# Nanobody mutations against an IS200/IS605 family transposase

The target is an IS200/IS605 family transposase from Spirochaetales.

Target sequence: MASEKNLNRYSAAHAVYNLHYHIVFCPKYRRPVLETLESELRELFEQKAKELNVKIEAMEIMPDHVHLVVLASPAITPQLIVNQMKGYTSHVLRERHDWLRSRLPTLWTRSYYIGSAGVVSQETIMKYIENQKNV

Starting nanobody, numbered sequentially: QVQLQESGGGLEQPGGSLRLSCATSGVDLDSSYIGWYRQAPGKQRELVATFTASGNTFYADFVEGRFTISRDNAKNTVYLQMNGLRPEDTAVYYCHARVRFPGSPFYPRYWGQGTQVTVSS

Folding the sequences together gives this model.
């Protein structure tokens, strides 16, 4: 079995980095379904972060979107982080909650916002979120 | 500097009505999430109704049809009109906000002190 030790190639021994990603994604149609799921979502995101060897520095779960701040090595792509976070939470929560399966075709929209600068535009994030209505 | 002050709770009979008010200061109602949660004895806090940052409303499934959230931006006040009250609506009702400040992409969370609503026959 490939273990985390076989994947430890991403240790800081190969790079000095300071990569902080602001990741935002929304439930399908921007439905405000996340409020009742917040504690489960926090647990699942932290579990996946540990598996991916990334650190969630901040996590804000709003009724209609998630905002994560993630520290990650340059060896893992933001795309992989987002796909894993969305996929895991969608799978587990839709198994646990029949109403998610009956009300939504998927938990999350396909897209996400990502920013890697120290300055993150609230206007840009809000525009992304607003564009997720009906998607 | 954000302040949320609830009022309007009290004792009511089944089928009765109450109107809760949340006076706000330091909150931009047009860019923040603001609304109401409740906590019944022995239960976790649960969302009742909220305005989203875009001004749309959301109601928990148990509330649909009986409660109405509204606001008066000129008075910086949010209301919860509660009709058709039932004993299971007995709880402490909290004003709740996720407040947007300029220059931050985050919405820090604020709670009021709560107002007791009791429904008994």
């Amino acid at each position: 079995m490939a273990s985390e030790k076989n994947l430890n190639r991403y240790s800081a021994a190969h790079a000095v980095y300071n990569l902080h990603y602001h990741i935002v994604f929304c439930p399908k149609y921007r439905r405000p379904v996340l409020e009742t799921l917040e504690s489960e979502l926090r647990e699942l995101f932290e579990q996946k972060a540990k598996e991916l060897n990334v650190k969630i520095e901040a996590m804000e779960i709003m009724p209609d979107h998630v905002h994560l701040v993630v520290l990650a090595s340059p060896a893992i792509t933001p795309q992989l982080i987002v796909n894993q976070m969305k996929g895991y939470t969608s799978h587990v929560l839709r198994e646990r909650h029949d109403w998610l399966r009956s009300r939504l075709p998927t938990l999350w929209t396909r897209s996400y916002y990502i920013g890697s600068a120290g300055v993150v535009s609230q206007e840009t994030i809000m525009k992304y979120i607003e564009n997720q209505k009906n998607v | 500097q954000v302040q949320l002050q609830e009022s309007g709770g009290g004792l009511e009979q089944p089928g009765g009505s109450l109107r809760l008010s949340c006076a706000t200061s330091g909150v931009d109602l047009d860019s923040s999430y603001i609304g109401w949660y409740r906590q019944a004895p022995g239960k976790q806090r649960e969302l009742v109704a909220t305005f989203t940052a875009s001004g749309n409303t959301f109601y928990a499934d148990f509330v649909e049809g009986r409660f109405t959230i509204s606001r008066d931006n000129a008075k910086n006040t949010v209301y919860l009109q509660m009709n058709g009250l039932r004993p299971e609506d007995t709880a402490v009702y909290y004003c709740h906000a996720r407040v947007r400040f300029p220059g931050s992409p985050f919405y820090p969370r604020y709670w009021g002190q709560g107002t007791q609503v009791t429904v008994s026959s």

All structures and binding effects here are predicted from computer models, not measured.

## Trial 1: R98→Y

Problem: Is R98→Y predicted to be good or bad for binding?

Solution: Very bad. In the binder's CDR3 loop, R98 forms a salt bridge with target E60 and lies against M62. Tyrosine yields no reliable pose, perhaps because it cannot pair charges with glutamate. The start remains the running best.

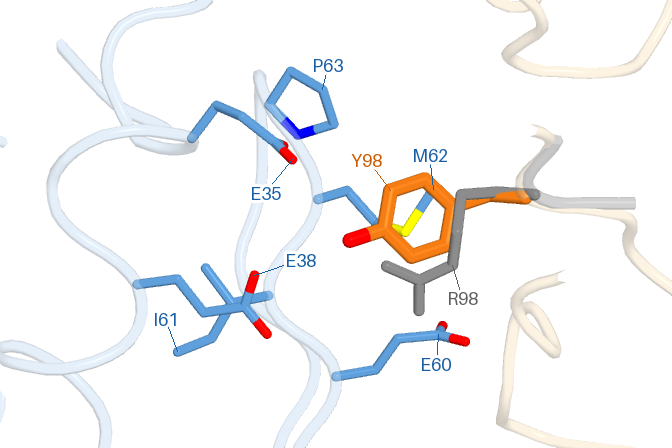
R98→Y overlaid on the earlier pose near target E60 and M62, with the old side chain gray, the new orange and target residues blue. Each close-up shows one of several predicted models, with close polar atoms joined by dashes; some don't hold up in repeat predictions, and the text doesn't count them.

## Trial 2: Y107→W

Problem: Would Y107→W be worth keeping for predicted binding?

Solution: Yes, it improves and becomes the running best. This CDR3 residue keeps its backbone hydrogen bond to target E60 and its contact with M62, and now reaches M126. The larger ring probably suits these flexible, nonpolar methionines.

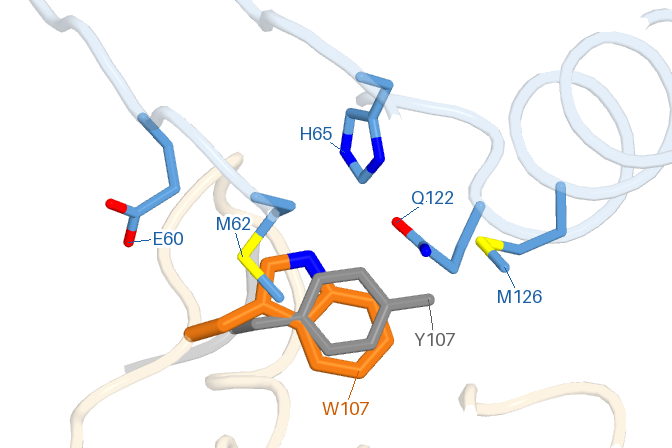
Y107→W with target E60, M62 and M126.

## Trial 3: S54→D and T57→W

Problem: Determine whether this variant retains, exceeds or falls short of the running best's predicted binding.

Solution: It exceeds it, and both CDR2 mutations carry forward. Binder position 54 trades a hydrogen bond with target E130 for a salt bridge with R30, despite E130's nearby negative charge. Neither residue at 57 makes steady contact. The bridge may explain the gain, but neither mutation is tested alone.

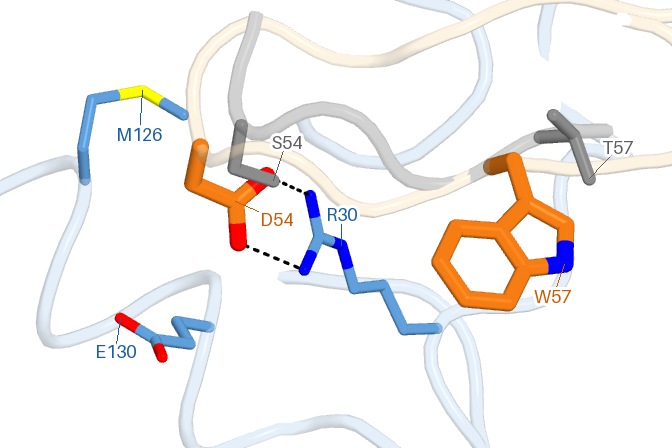
S54→D and T57→W with target R30, M126 and E130.

## Trial 4: Y33→H and W107→L

Problem: Do these mutations weaken predicted binding?

Solution: Yes, greatly, and both are dropped. In CDR1, Y33 covers target M62, P63 and D64 and hydrogen-bonds to D64, whereas histidine touches only P32 and P63. Leucine at 107 keeps M62 but loses E60 and M126. The pose shifts, and binder D54 loses its salt bridge.

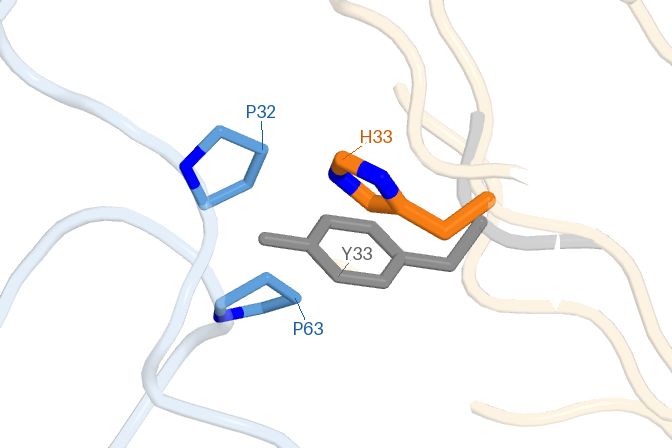
Y33→H near target P32 and P63, with the old binder overlaid on the new pose.

## Trial 5: Y33→V and R98→K

Problem: Is this pair expected to help or hurt binding?

Solution: It hurts badly and is discarded. No dependable pose emerges. Valine lacks the ring and hydroxyl that meet target M62, P63 and D64, while lysine keeps the charge facing E60 but lacks arginine's broad hydrogen-bonding tip. Either could be responsible.

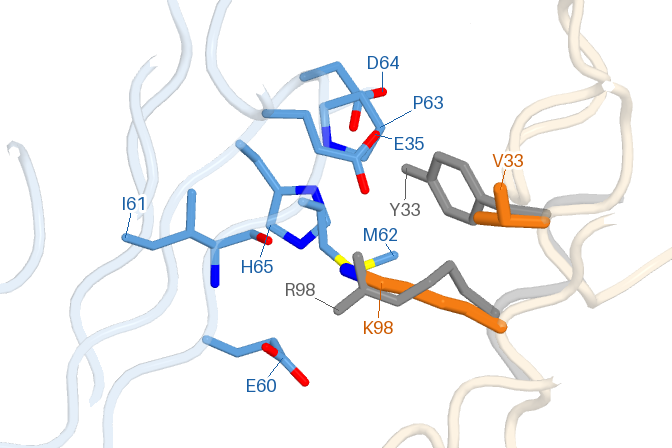
R98→K and Y33→V overlaid on the earlier pose near target E60, M62 and D64.

## Trial 6: D54→S and P105→L

Problem: If adopted, would these mutations benefit modelled binding?

Solution: No, it declines, so neither stays. Leucine in CDR3 adds target V69 to proline's contact with H67, but serine exchanges the R30 salt bridge for a hydrogen bond to E130. Losing the bridge may outweigh the added packing.

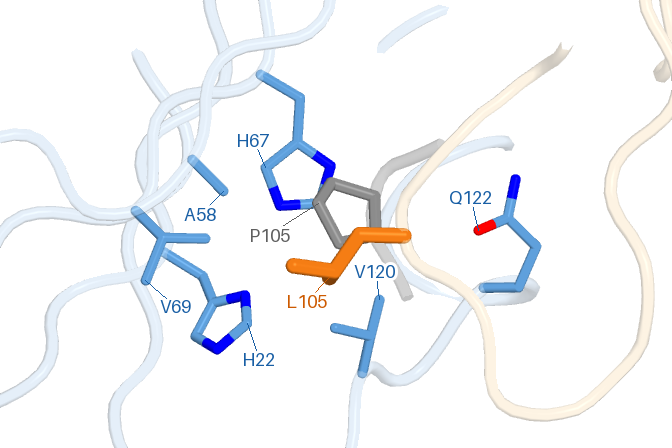
P105→L with target H67 and V69.

## Trial 7: F101→V and P105→I

Problem: How does this variant's predicted binding compare with the running best's?

Solution: It exceeds it, and both mutations are kept. Where proline touches only target H67, isoleucine spreads over strand residues A58, M59, E60, H67 and V69. Position 101, also in CDR3, makes no steady contact either way. The branched, nonpolar isoleucine is the likelier contributor, though it is not isolated.

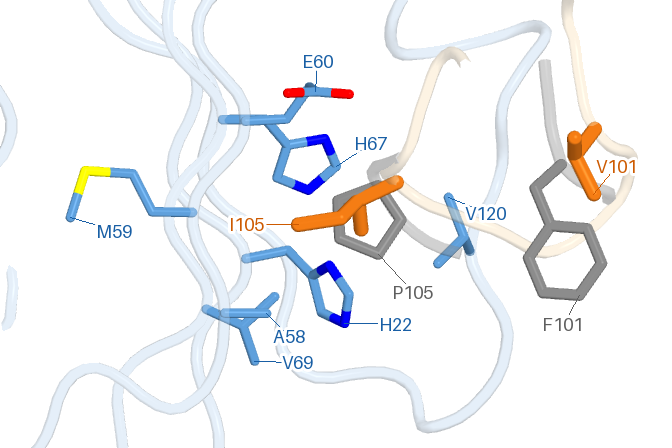
P105→I and F101→V with target A58, M59, E60, H67 and V69.

## Trial 8: V101→R

Problem: Does V101→R weaken predicted binding?

Solution: No, binding looks unaffected, and valine stays. Neither side chain holds a contact with the target, which probably explains the tolerance.

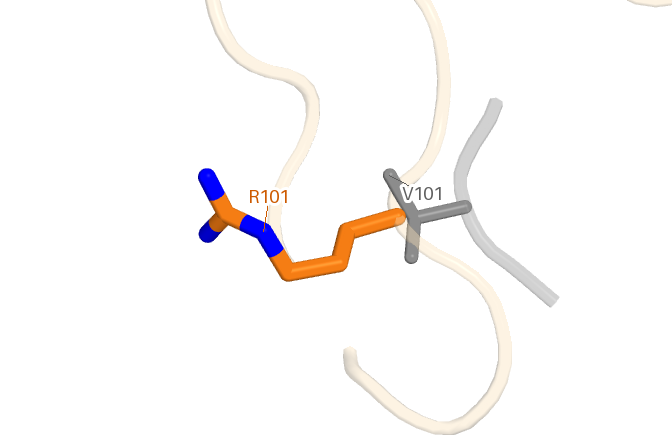
V101→R, with no target residue close enough to draw.

## Trial 9: R98→L and F106→L

Problem: Good or bad for predicted binding: R98→L with F106→L?

Solution: Bad, so the running best stands. Leucine at 98 rests on target M62 and P63 but forfeits arginine's salt bridges, now to both E35 and E60. CDR3 position 106 still touches E60. The lost charge is a plausible cause, even though binder R109 picks up a bridge to E60.

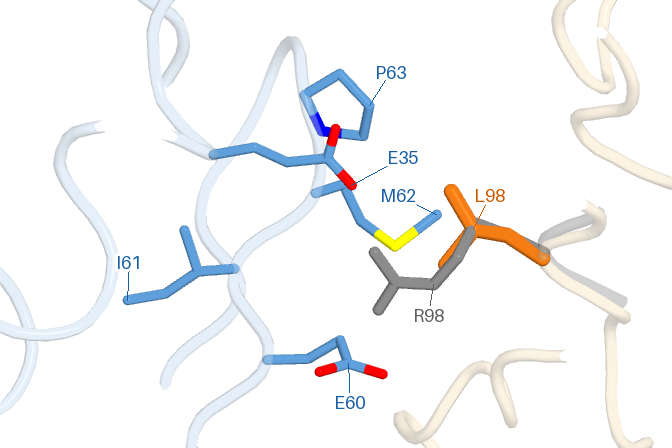
R98→L with target E35, E60, M62 and P63.

## Trial 10: Y33→F and R98→G

Problem: Would this pair be worth adopting for computed binding?

Solution: No, binding declines. Phenylalanine preserves packing against target M62, P63 and D64 but lacks the hydroxyl that bonds to D64. Glycine loses both salt bridges and only grazes M62. Their shares of the decline cannot be separated.

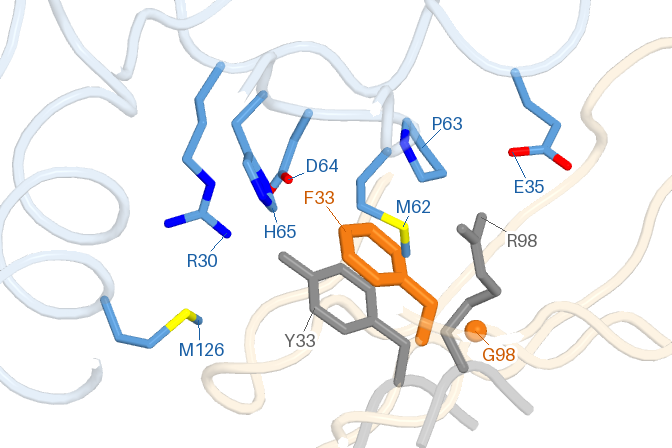
Y33→F and R98→G with target E35, M62, P63 and D64.

## Trial 11: S104→V

Problem: Determine whether S104→V retains, exceeds or falls short of the running best's predicted binding.

Solution: It falls far short and is dropped. Serine in CDR3 has no steady contact, while valine gains a backbone hydrogen bond to target Q122. Contacts elsewhere rearrange, with binder Y37 losing its hydrogen bond to target E35, but they do not clearly explain so large a loss.

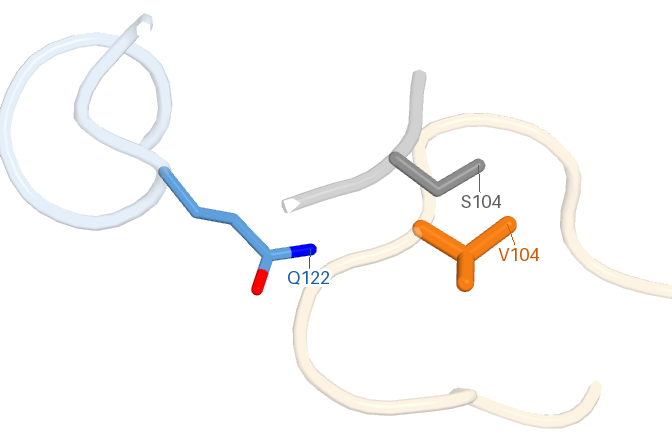
S104→V with target Q122.

## Trial 12: S104→P

Problem: Does S104→P weaken modelled binding?

Solution: Yes, so serine stays. Proline adds a backbone hydrogen bond to target H67 and touches V120, so contacts do not explain the decline. Both proline and valine restrict the backbone, suggesting that the loop needs serine's freedom.

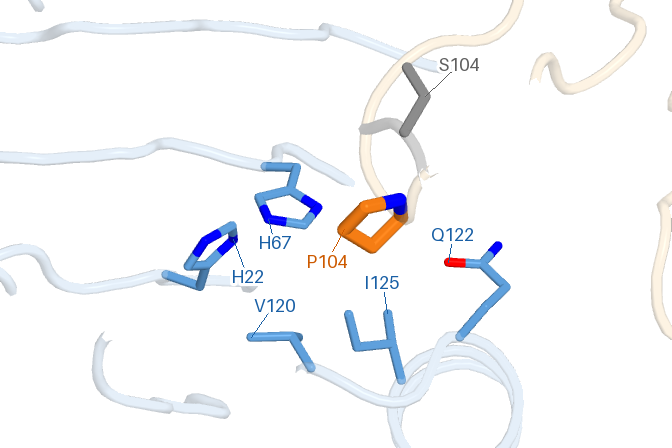
S104→P with target H67 and V120.

## Trial 13: R100→Y and W107→D

Problem: Are these CDR3 mutations predicted to be good or bad for binding?

Solution: Very bad, and neither is kept. R100 lies against target Q122 and W107 against M62, but the variant has no trustworthy pose. Aspartate would put negative charge near target E60 and remove nonpolar surface, though R100→Y may also contribute.

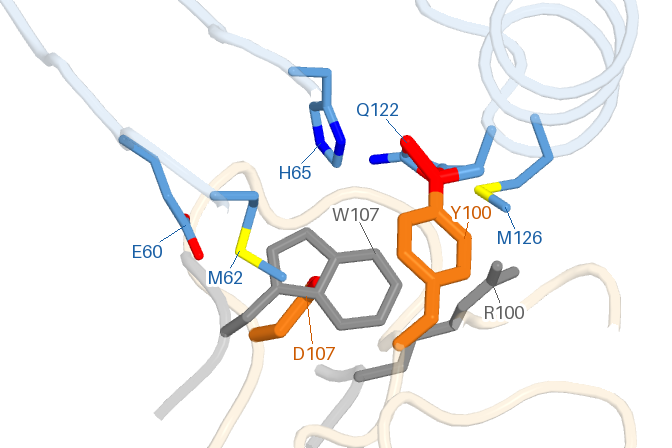
W107→D and R100→Y with target E60, M62 and Q122.

## Trial 14: F58→M and F106→Y

Problem: Would these mutations be worth keeping for expected binding?

Solution: Not especially; it barely changes, and the running best stands. Methionine in CDR2 keeps target P32 and D64 and swaps R30 for P63. Tyrosine meets E60 as phenylalanine does. Similar packing probably accounts for the similar result.

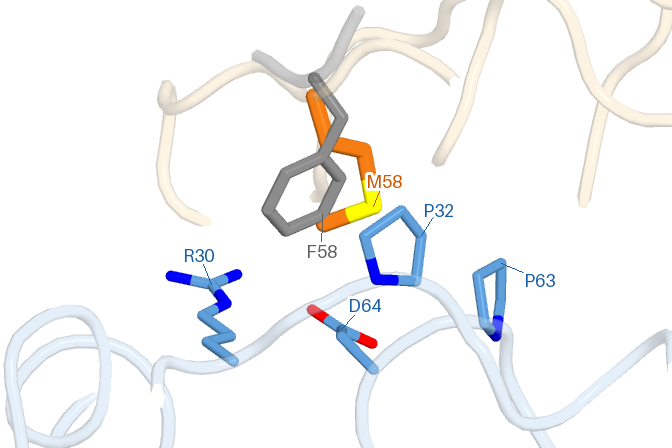
F58→M with target R30, P32, P63 and D64.

## Trial 15: W107→A

Problem: Does W107→A match, exceed or fall short of the running best in predicted binding?

Solution: It falls far short, so tryptophan stays. Alanine retains the backbone bond to target E60 and touches M62, but a methyl group presumably buries much less surface. Binder T52 and N56 also lose hydrogen bonds to target R30 and K133.

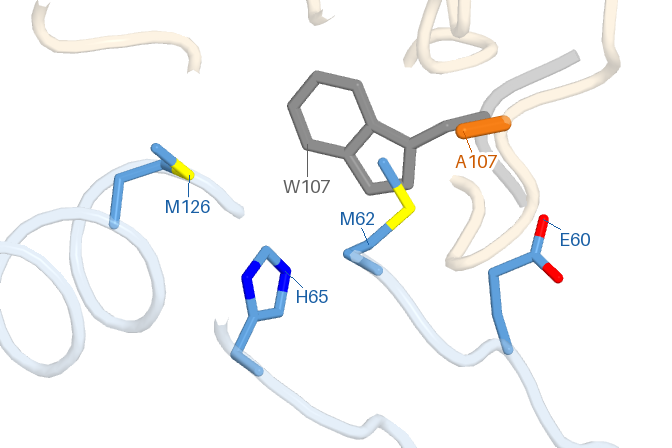
W107→A with target E60, M62 and M126.

## Trial 16: Y33→K

Problem: Does Y33→K weaken predicted binding?

Solution: Yes, severely, and it is discarded. No convincing pose remains. Lysine could in principle pair with target D64, but probably cannot replace a flat ring against M62 and P63.

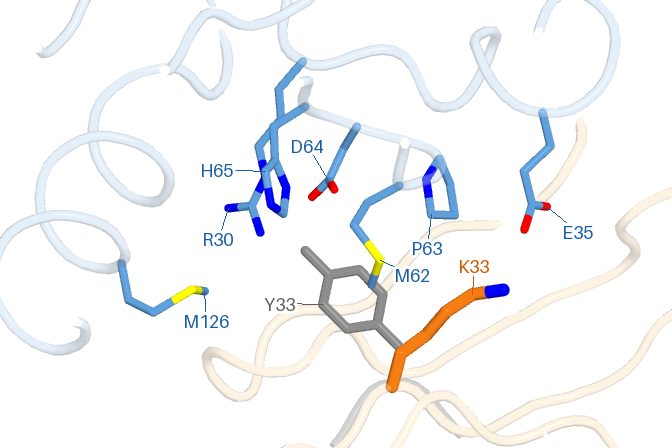
Y33→K overlaid on the earlier pose near target M62, P63 and D64.

## The resulting design

The overall best comes from trial 7 and carries S54→D, T57→W, F101→V, P105→I and Y107→W. It is predicted to bind far better than the start, with a confidently modelled interface.

Final sequence: QVQLQESGGGLEQPGGSLRLSCATSGVDLDSSYIGWYRQAPGKQRELVATFTADGNWFYADFVEGRFTISRDNAKNTVYLQMNGLRPEDTAVYYCHARVRVPGSIFWPRYWGQGTQVTVSS

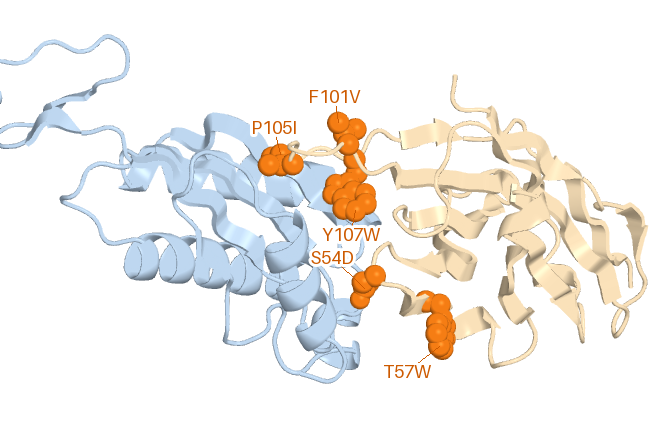
The whole final complex, with the target pale blue, the binder pale orange and side chains that differ from the start as orange spheres.

## What this target wants

The predictions favor large aromatic residues around target M62: tyrosine at binder position 33, which also hydrogen-bonds to D64, and tryptophan at 107. They favor arginine at 98 to pair with target E35 and E60, alongside binder R109, which pairs with E35 and E38. With less certainty, since each arrives with another mutation, they favor aspartate at 54 facing target R30 and isoleucine at 105 against the strands.

Binder position 101 appears tolerant, and 58 and 106 accept similarly bulky replacements. The predictions argue against removing the ring at 33, shrinking 107, replacing R98, or putting valine or proline at 104, even where new contacts appear.